Interviewer: What surface of the target does this binder cover?

Designer: A short loop and the largely hydrophobic helical face that follows it, near the N-terminus of a bacterial DUF721 domain-containing protein.

Interviewer: The target sequence is: MDKNKPKPIGEILNNVLKKVGVYENFKIQSNWEQIVGKEIASVTDPLLIESGTIEIRVKNTIWKRELDSMSDAIIKEINVFLGKKIVNKIVFKIGLRRRRT

The starting minibinder, 92 residues long, is: MSEEEEEILYIEITPENYERILRIFERRHRRYRRRDPRISTKLFRALEKAFREEFEKAGKKPVIYEFDVREYRNPSLEALIEFLRELSRAFQ

Structure prediction before any mutation:
Amino acid sequence: MDKNKPKPIGEILNNVLKKVGVYENFKIQSNWEQIVGKEIASVTDPLLIESGTIEIRVKNTIWKRELDSMSDAIIKEINVFLGKKIVNKIVFKIGLRRRRT
Amino acid sequence: MSEEEEEILYIEITPENYERILRIFERRHRRYRRRDPRISTKLFRALEKAFREEFEKAGKKPVIYEFDVREYRNPSLEALIEFLRELSRAFQ
């Protein structure tokens, strides 16, 4: 009965994501609203973390200026969510949200 | 383009299809290198290695993996999800 039971792939995938160094990036992207709140999440998308720097897409220059002034607070919220200090710098990039549902 | 037919995918790996699976991995590496070569290359090579190690450790017996797309739906993982859909369809 259990010989051909499908196995969840999640453990394999999570371990692969951790080995290549993108697991934290995936967790941040999947929980972005929880981390920064609805208002900021509605105008941003976290992109990639590399070498302690996270890229964040921002809707326009007005929001970029405001979020630049809040960088330290955003970094703190991200690291609190992760449970460790991984991010130490943000780079905001203006851009349109590529995929919408 | 509603919910593409399935949110739960099944991927079967057998001694008979294993070589084809490896060729699909190789084609995927070449096809997606231009979009984001750093992430795509590392991710899919690590995934191939993980599947290979699990399959060989299990004695190369048939195995079916269950993948819940909803747990991984994320803009950065769209290429991974597309690839796993390709694997699921290849042997159905």
């Amino acid at each position: 009965m259990d010989k051909n039971k499908p196995k969840p792939i999640g453990e394999i995938l999570n371990n692969v994501l951790k080995k290549v160094g993108v697991y934290e990036n995936f967790k941040i992207q999947s929980n972005w609203e929880q981390i920064v709140g609805k208002e900021i999440a509605s105008v941003t998308d976290p992109l990639l973390i590399e070498s302690g720097t996270i890229e964040i897409r921002v809707k326009n220059t007005i929001w970029k200026r405001e979020l630049d002034s809040m960088s330290d607070a955003i970094i703190k919220e991200i690291n609190v969510f992760l449970g460790k200090k991984i991010v130490n710098k943000i780079v905001f990039k203006i851009g349109l949200r590529r995929r919408r549902t | 383009m509603s919910e593409e037919e399935e949110e739960i995918l099944y991927i079967e790996i057998t001694p008979e299809n294993y070589e084809r699976i490896l060729r699909i991995f190789e084609r995927r590496h070449r096809r997606y290198r231009r979009r984001d070569p750093r992430i795509s290359t590392k991710l899919f090579r690590a995934l191939e290695k993980a599947f290979r190690e699990e399959f060989e450790k299990a004695g190369k017996k048939p195995v079916i993996y269950e993948f819940d797309v909803r747990e991984y739906r994320n803009p950065s993982l769209e290429a991974l999800i597309e690839f796993l859909r390709e694997l699921s369809r290849a042997f159905q």

How do they meet?

Designer: The binder's second strand forms backbone hydrogen bonds with target Lys7 and Ile9. Its second helix lies against target Ile12, Val16 and Val20, and the loop after that strand reaches target Phe26. All structures and outcomes here come from computed models judged at the interface, not from measurements.

Interviewer: The starting design is our incumbent. What does p.Ala46Gly/p.Phe51Pro/p.Leu77Met do to it?

Designer: Predicted affinity is far lower, and the binder cannot be placed reliably. In the incumbent, Phe51 touches target Ile9, and Leu77 meets target Leu17 and Phe26. Glycine and proline both land in the second helix and may destabilize it, though no replacement is tested alone.

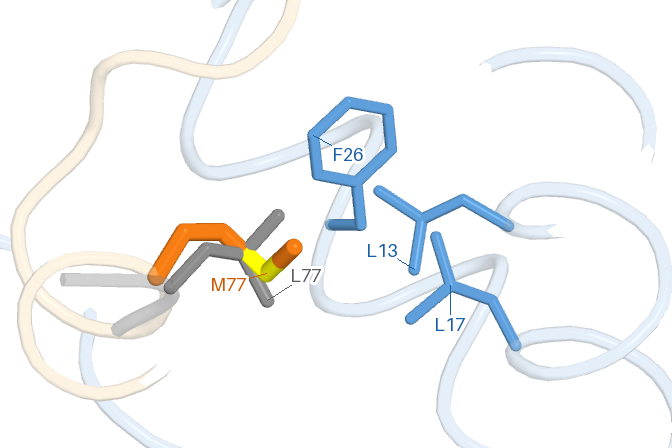
Binder p.Leu77Met near target Leu13, Leu17 and Phe26, with the old side chain gray, the new one orange and target residues blue. Dashes in these pictures mark polar contacts in a single prediction; only those that persist from model to model count as bonds in the text.

Interviewer: What about p.Leu43Met/p.Glu66Ile/p.Tyr72Val?

Designer: It scores far below the incumbent, with no dependable complex. Binder Tyr72 rests against target Leu13, Leu17 and Phe26, and hydrogen-bonds to target Asn14 and the Gly10 backbone. Valine is probably too small to span that surface.

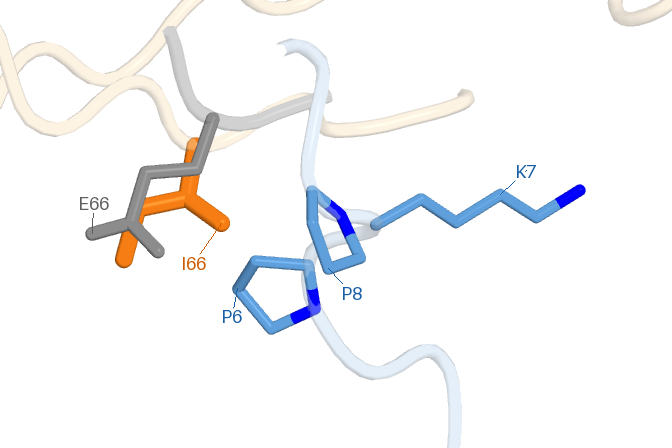
Binder p.Glu66Ile beside target Pro6, Lys7 and Pro8.

Interviewer: How does p.Tyr10Leu/p.Glu71Val/p.Asn74Gln fare?

Designer: Predicted binding is reduced. Leu10 keeps the first strand's contact with target Pro6, but Gln74 loses asparagine's hold on target Phe26, Gln29 and Ser30. The binder shifts, and its Tyr72 and Leu77 also leave that phenylalanine. New salt bridges to target Glu50 and Glu55 apparently do not compensate.

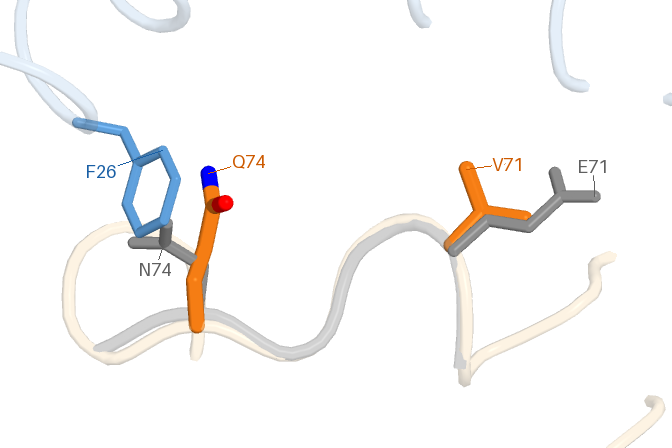
Binder p.Asn74Gln/p.Glu71Val near target Phe26, with the old binder overlaid on the new pose.

Interviewer: And p.Ile39Leu/p.Asn74Gly/p.Ala90Ile?

Designer: Predicted affinity is much lower, and the binding mode is uncertain. Of these binder residues, only Asn74 consistently touches the target beforehand. Glycine removes the side chain that hydrogen-bonds to target Ser30 and may loosen the loop, although the helical replacements could also contribute.

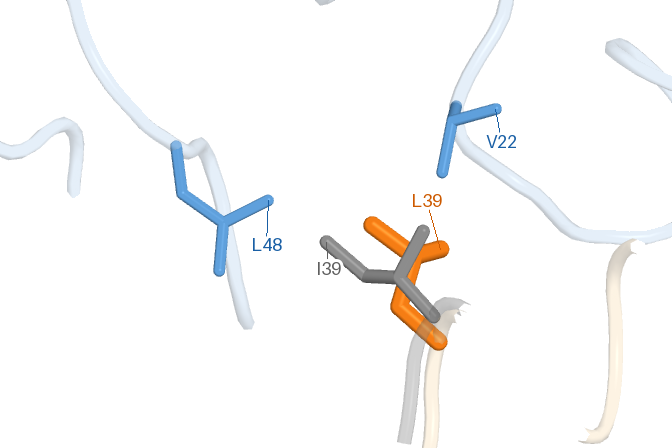
Binder p.Ile39Leu, superimposed on the earlier pose, near target Val22 and Leu48.

Interviewer: What happens with p.Arg38His/p.Phe51Ile?

Designer: Predicted binding is essentially unchanged, so the incumbent stays. Neither residue at binder position 38 engages the target steadily. Ile51 gives up the ring's contact with target Ile9 and only grazes target Ile12, suggesting that an aromatic ring is dispensable here.

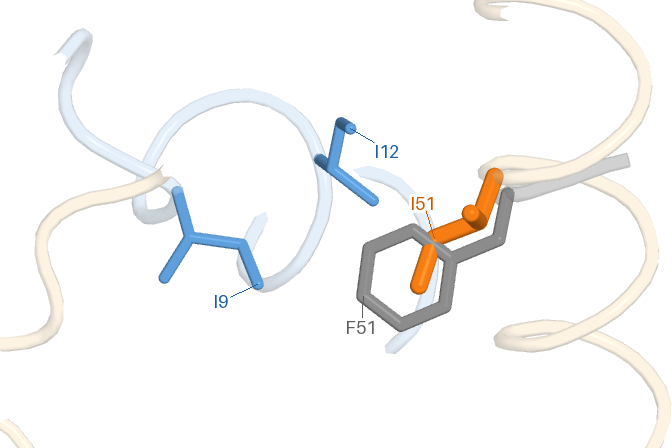
Binder p.Phe51Ile beside target Ile9 and Ile12.

Interviewer: What does p.Arg38Gly/p.Leu43Met/p.Glu66Lys give?

Designer: It scores about level with the incumbent and is not kept. Met43 settles against target Leu17 and Val20, which leucine only skims. Lys66 retains the strand's hydrogen bonds despite the reversed charge, as expected for bonds made by the backbone.

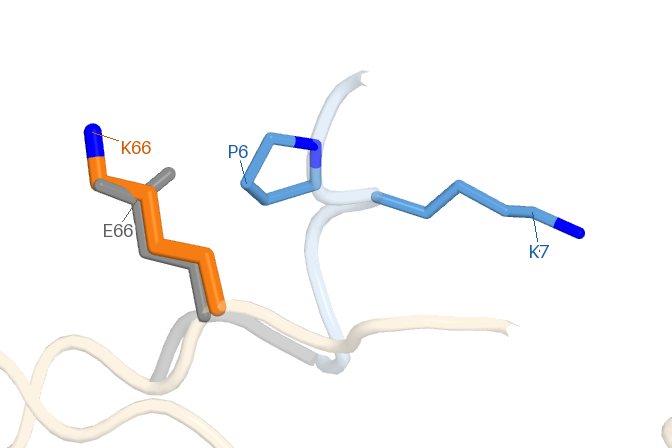
Binder p.Glu66Lys next to target Pro6 and Lys7.

Interviewer: How about p.Glu66Val/p.Ser76Phe/p.Leu77Gln?

Designer: Predicted binding is sharply reduced, with no trustworthy placement. Phenylalanine cannot reproduce binder Ser76's side-chain hydrogen bond to target Gln29, and glutamine puts a polar group where Leu77 covers target Leu17 and Phe26. Either loop replacement might be responsible.

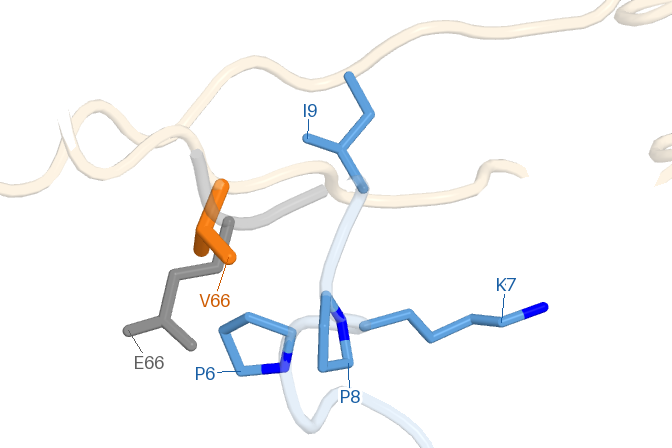
Binder p.Glu66Val, superimposed on the earlier pose, with target Pro6, Lys7, Pro8 and Ile9.

Interviewer: And p.Lys61Arg/p.Glu66Val/p.Ser76Leu?

Designer: Predicted affinity is higher, making this the new incumbent. Val66, whose branched shape suits a strand, keeps the backbone bonds and adds contact with target Pro6. Leu76 trades the hydrogen bond to target Gln29 for packing against target Val22 and Phe26. Arg61 makes no lasting contact, so extra hydrophobic burial is the likely explanation. Valine's presence here also points to the loop as the previous round's problem.

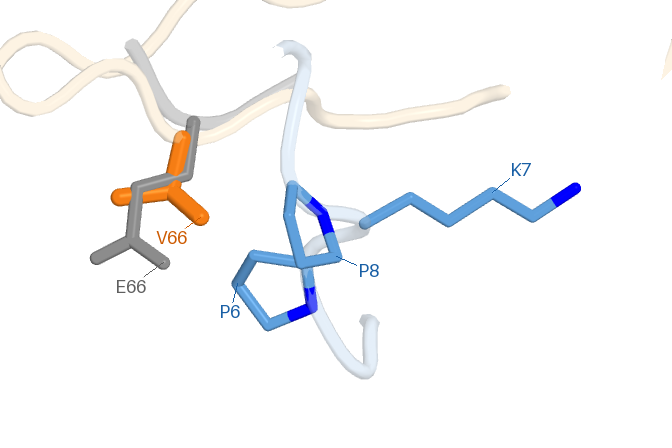
Binder p.Glu66Val alongside target Pro6, Lys7 and Pro8.

Interviewer: From that design, what does p.Leu43Phe/p.Phe51Ser/p.Asn74Asp do?

Designer: It scores far below the incumbent and has no reliable pose. Phenylalanine may crowd the spot where binder Leu43 meets target Val20. Serine removes hydrophobic cover from target Ile9 and Ile12, and aspartate brings a charge beside target Phe26. These possible costs cannot be separated.

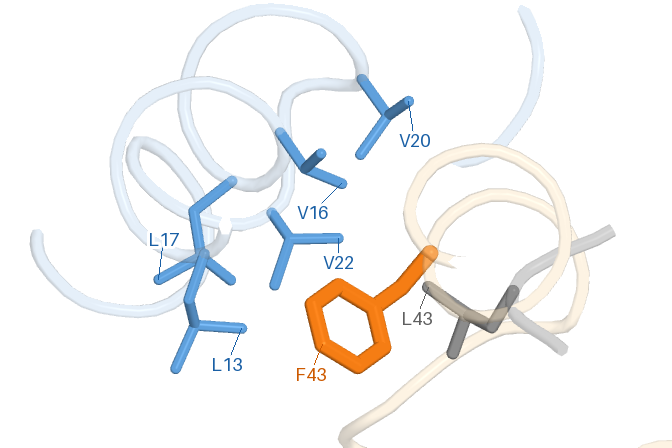
Binder p.Leu43Phe among target Leu13, Val16, Leu17, Val20 and Val22.

Interviewer: What comes of p.Tyr72Trp/p.Asn74Val?

Designer: Predicted binding is improved, and both replacements carry forward. Trp72 covers target Gly10, Leu13, Leu17 and Phe26, while Val74 lies against target Phe26, Gln29 and Ser30. The old residues' hydrogen bonds disappear, but binder Pro75 now touches target Gln29, and the backbone of binder Leu76 bonds to it. Nonpolar fit seems to outweigh the lost polar contacts.

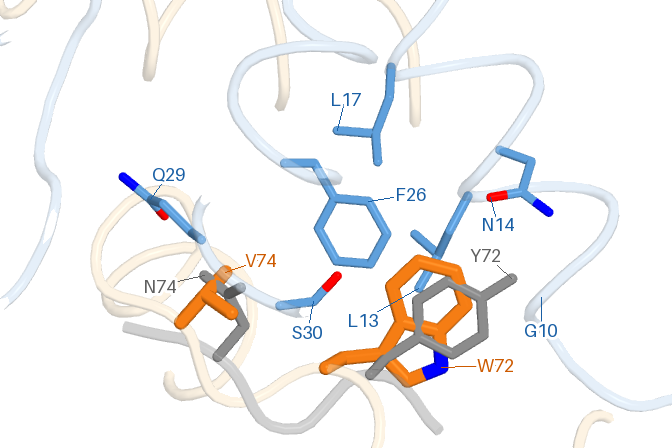
Binder p.Tyr72Trp/p.Asn74Val with target Gly10, Leu13, Asn14, Leu17, Phe26, Gln29 and Ser30.

Interviewer: How does p.Ile64Thr/p.Phe67Met/p.Glu78Arg compare?

Designer: It scores above the incumbent and takes its place. On the strand, Thr64 preserves the contacts with target Pro6 and Lys7, and flexible Met67 meets target Ile9 and Leu13 as phenylalanine does. Arg78, in the third helix, has no stable target partner, and binder Phe51 loses target Ile9. The contacts do not explain the gain.

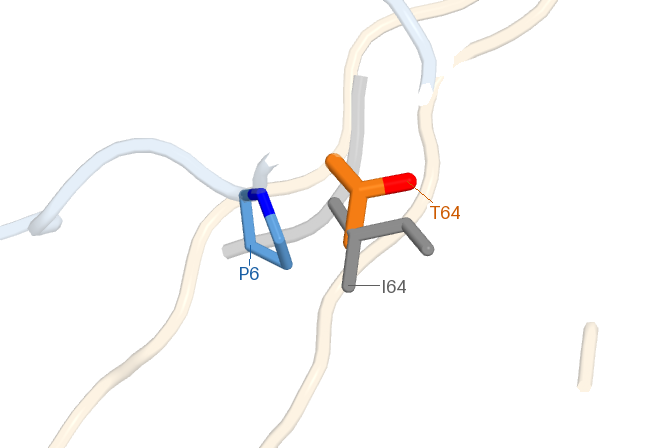
Binder p.Ile64Thr beside target Pro6.

Interviewer: What about p.Tyr65Leu/p.Glu71Ser/p.Leu77Ala?

Designer: Predicted affinity is far lower. Leu65 still touches target Lys7 and Ile9 but lacks tyrosine's reach to target Ile12. Ala77 loses target Leu17 and Phe26, while binder position 71 stays marginal. Shrinking the side chains at 65 and 77 probably leaves the hydrophobic face poorly covered.

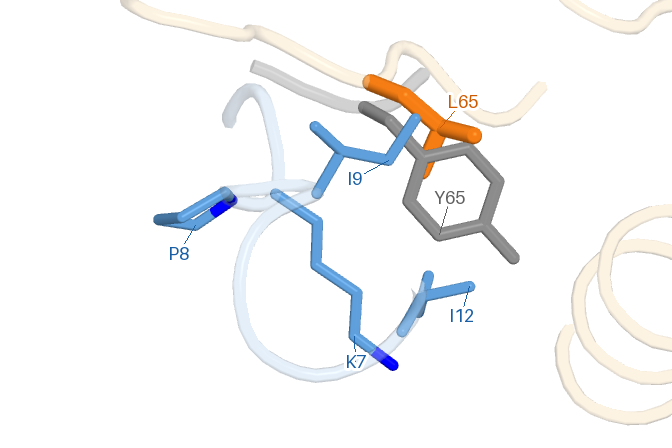
Binder p.Tyr65Leu near target Lys7, Pro8, Ile9 and Ile12.

Interviewer: And p.Trp72Tyr/p.Leu76Pro?

Designer: Predicted binding is greatly reduced. Tyr72 recovers its hydrogen bonds to target Gly10 and Asn14 but misses target Leu17. Pro76 loses the packing against target Val22 and Phe26 and the backbone bond to target Gln29, plausibly because proline constrains the loop and has no amide hydrogen to donate.

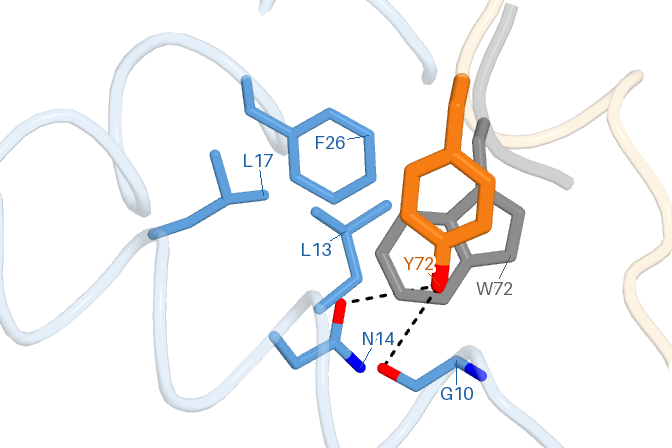
Binder p.Trp72Tyr with target Gly10, Leu13, Asn14, Leu17 and Phe26.

Interviewer: Where does p.Lys42Arg/p.Lys49Arg/p.Val66Glu land?

Designer: Predicted affinity is about the same, and the incumbent remains. Arg42 keeps contact with target Val20, and Arg49 avoids lysine's close approach to the like charge of target Lys19. Glu66 loses target Pro6 but keeps its backbone bonds. Either valine contributes little, or small effects cancel.

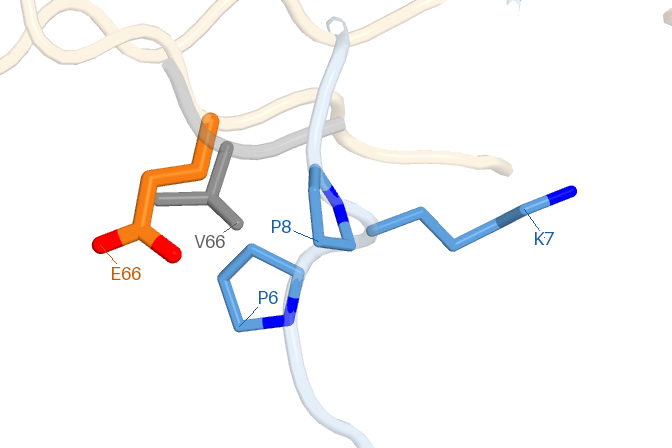
Binder p.Val66Glu beside target Pro6, Lys7 and Pro8.

Interviewer: What happens with p.Ile39Leu/p.Arg73Ala?

Designer: It scores far below the incumbent, without a credible complex. Binder Ile39 by now touches target Val22, whereas Arg73 has no consistent target contact. Both rounds containing Leu39 lose a reliable pose, so side-chain shape may matter there, but both also alter the loop.

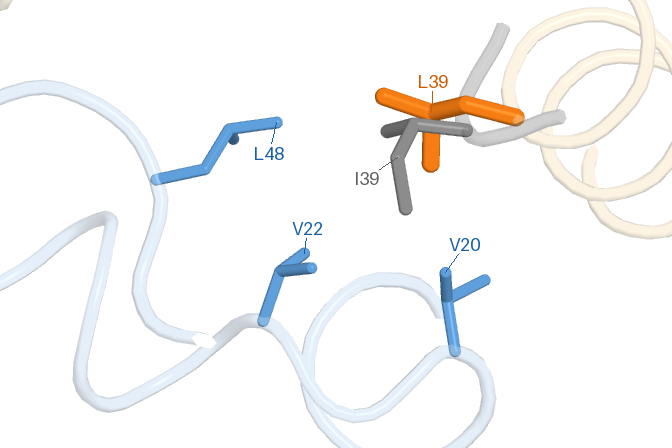
Binder p.Ile39Leu, superimposed on the earlier pose, near target Val20, Val22 and Leu48.

Interviewer: How does p.Leu43Asp/p.Met67Phe/p.Leu76Ser fare?

Designer: Predicted affinity is much lower, and the placement is unresolved. Aspartate introduces charge where binder Leu43 meets target Val20, and serine removes hydrophobic bulk beside target Val22 and Phe26. Both seem likelier causes than Phe67, which earlier incumbents accommodate.

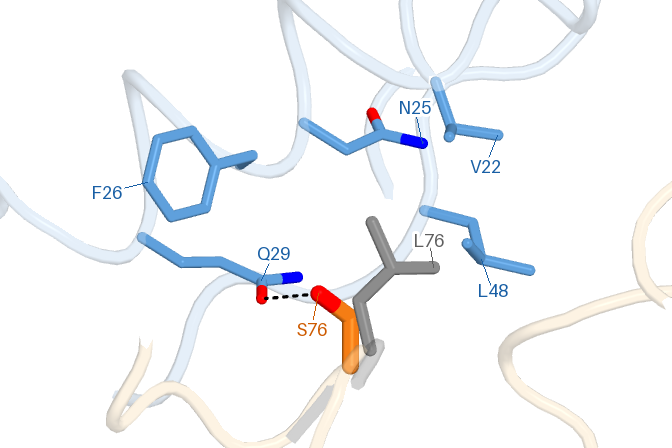
Binder p.Leu76Ser with target Val22, Asn25, Phe26, Gln29 and Leu48.

Interviewer: What does p.Asp36Ser/p.Tyr65Phe/p.Glu71Phe give?

Designer: Predicted binding is roughly unchanged, so nothing carries forward. Phe65 retains tyrosine's contacts with target Lys7, Ile9 and Ile12, suggesting that the ring matters more than the hydroxyl. In the binder's loops, Ser36 stays unengaged and Phe71 merely brushes target Phe26 and Ser30.

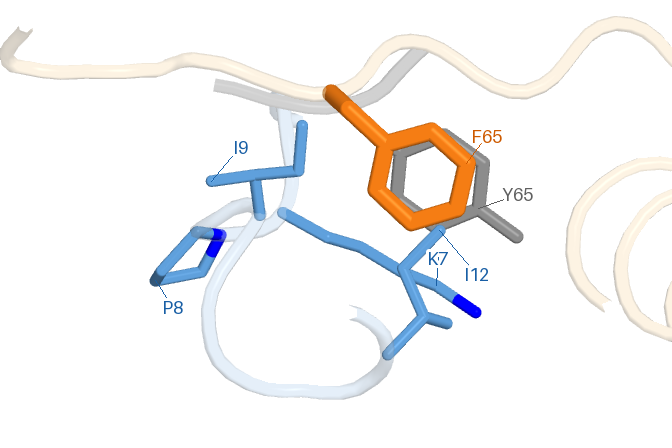
Binder p.Tyr65Phe near target Lys7, Pro8, Ile9 and Ile12.

Interviewer: And p.Trp72Tyr/p.Leu76Ser?

Designer: That scores far below the incumbent. Tyr72 hydrogen-bonds to target Asn14 and Ser76 to target Gln29, but the former stops packing against target Gly10 and the latter leaves target Val22 and Phe26. The second helix also sheds contacts. Again, polar bonds appear not to repay lost packing.

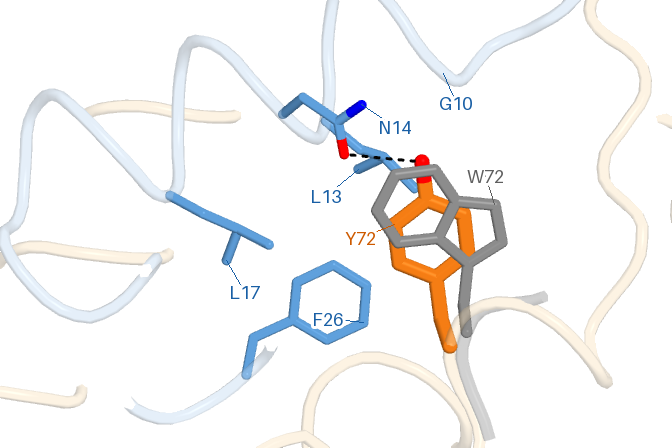
Binder p.Trp72Tyr among target Gly10, Leu13, Asn14, Leu17 and Phe26.

Interviewer: Which design is best overall?

Designer: The incumbent from the eleventh round, carrying p.Lys61Arg/p.Ile64Thr/p.Glu66Val/p.Phe67Met/p.Tyr72Trp/p.Asn74Val/p.Ser76Leu/p.Glu78Arg. Its predicted affinity is far higher than the starting design's, and its interface is modelled with confidence.

Its sequence is: MSEEEEEILYIEITPENYERILRIFERRHRRYRRRDPRISTKLFRALEKAFREEFEKAGKRPVTYVMDVREWRVPLLRALIEFLRELSRAFQ

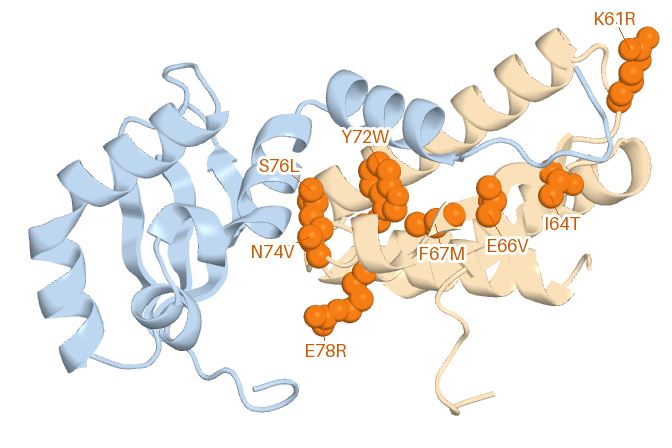
The final complex, with the target pale blue, the binder pale orange and side chains that differ from the start as orange spheres.

Interviewer: So what does this target want from a binder?

Designer: The predictions favor a strand whose backbone pairs with target Lys7 and Ile9 through binder positions 64 and 66. Position 66 tolerates valine or either charge. Position 65 does well with an aromatic ring reaching target Ile12, and 67 with methionine or phenylalanine against target Ile9 and Leu13.

In the binder's loop, they favor hydrophobic side chains gathered around target Phe26: tryptophan at 72, valine at 74, and leucines at 76 and 77. Along the second helix, they favor keeping isoleucine at 39, with leucine or methionine at 43 facing target Val20.

They argue against small or polar residues in place of those loop anchors, proline at 51 or 76, and charge at 43. Because the replacements come in groups, these preferences are inferences, but together they point to preserving the strand pairing and covering the target's hydrophobic face closely.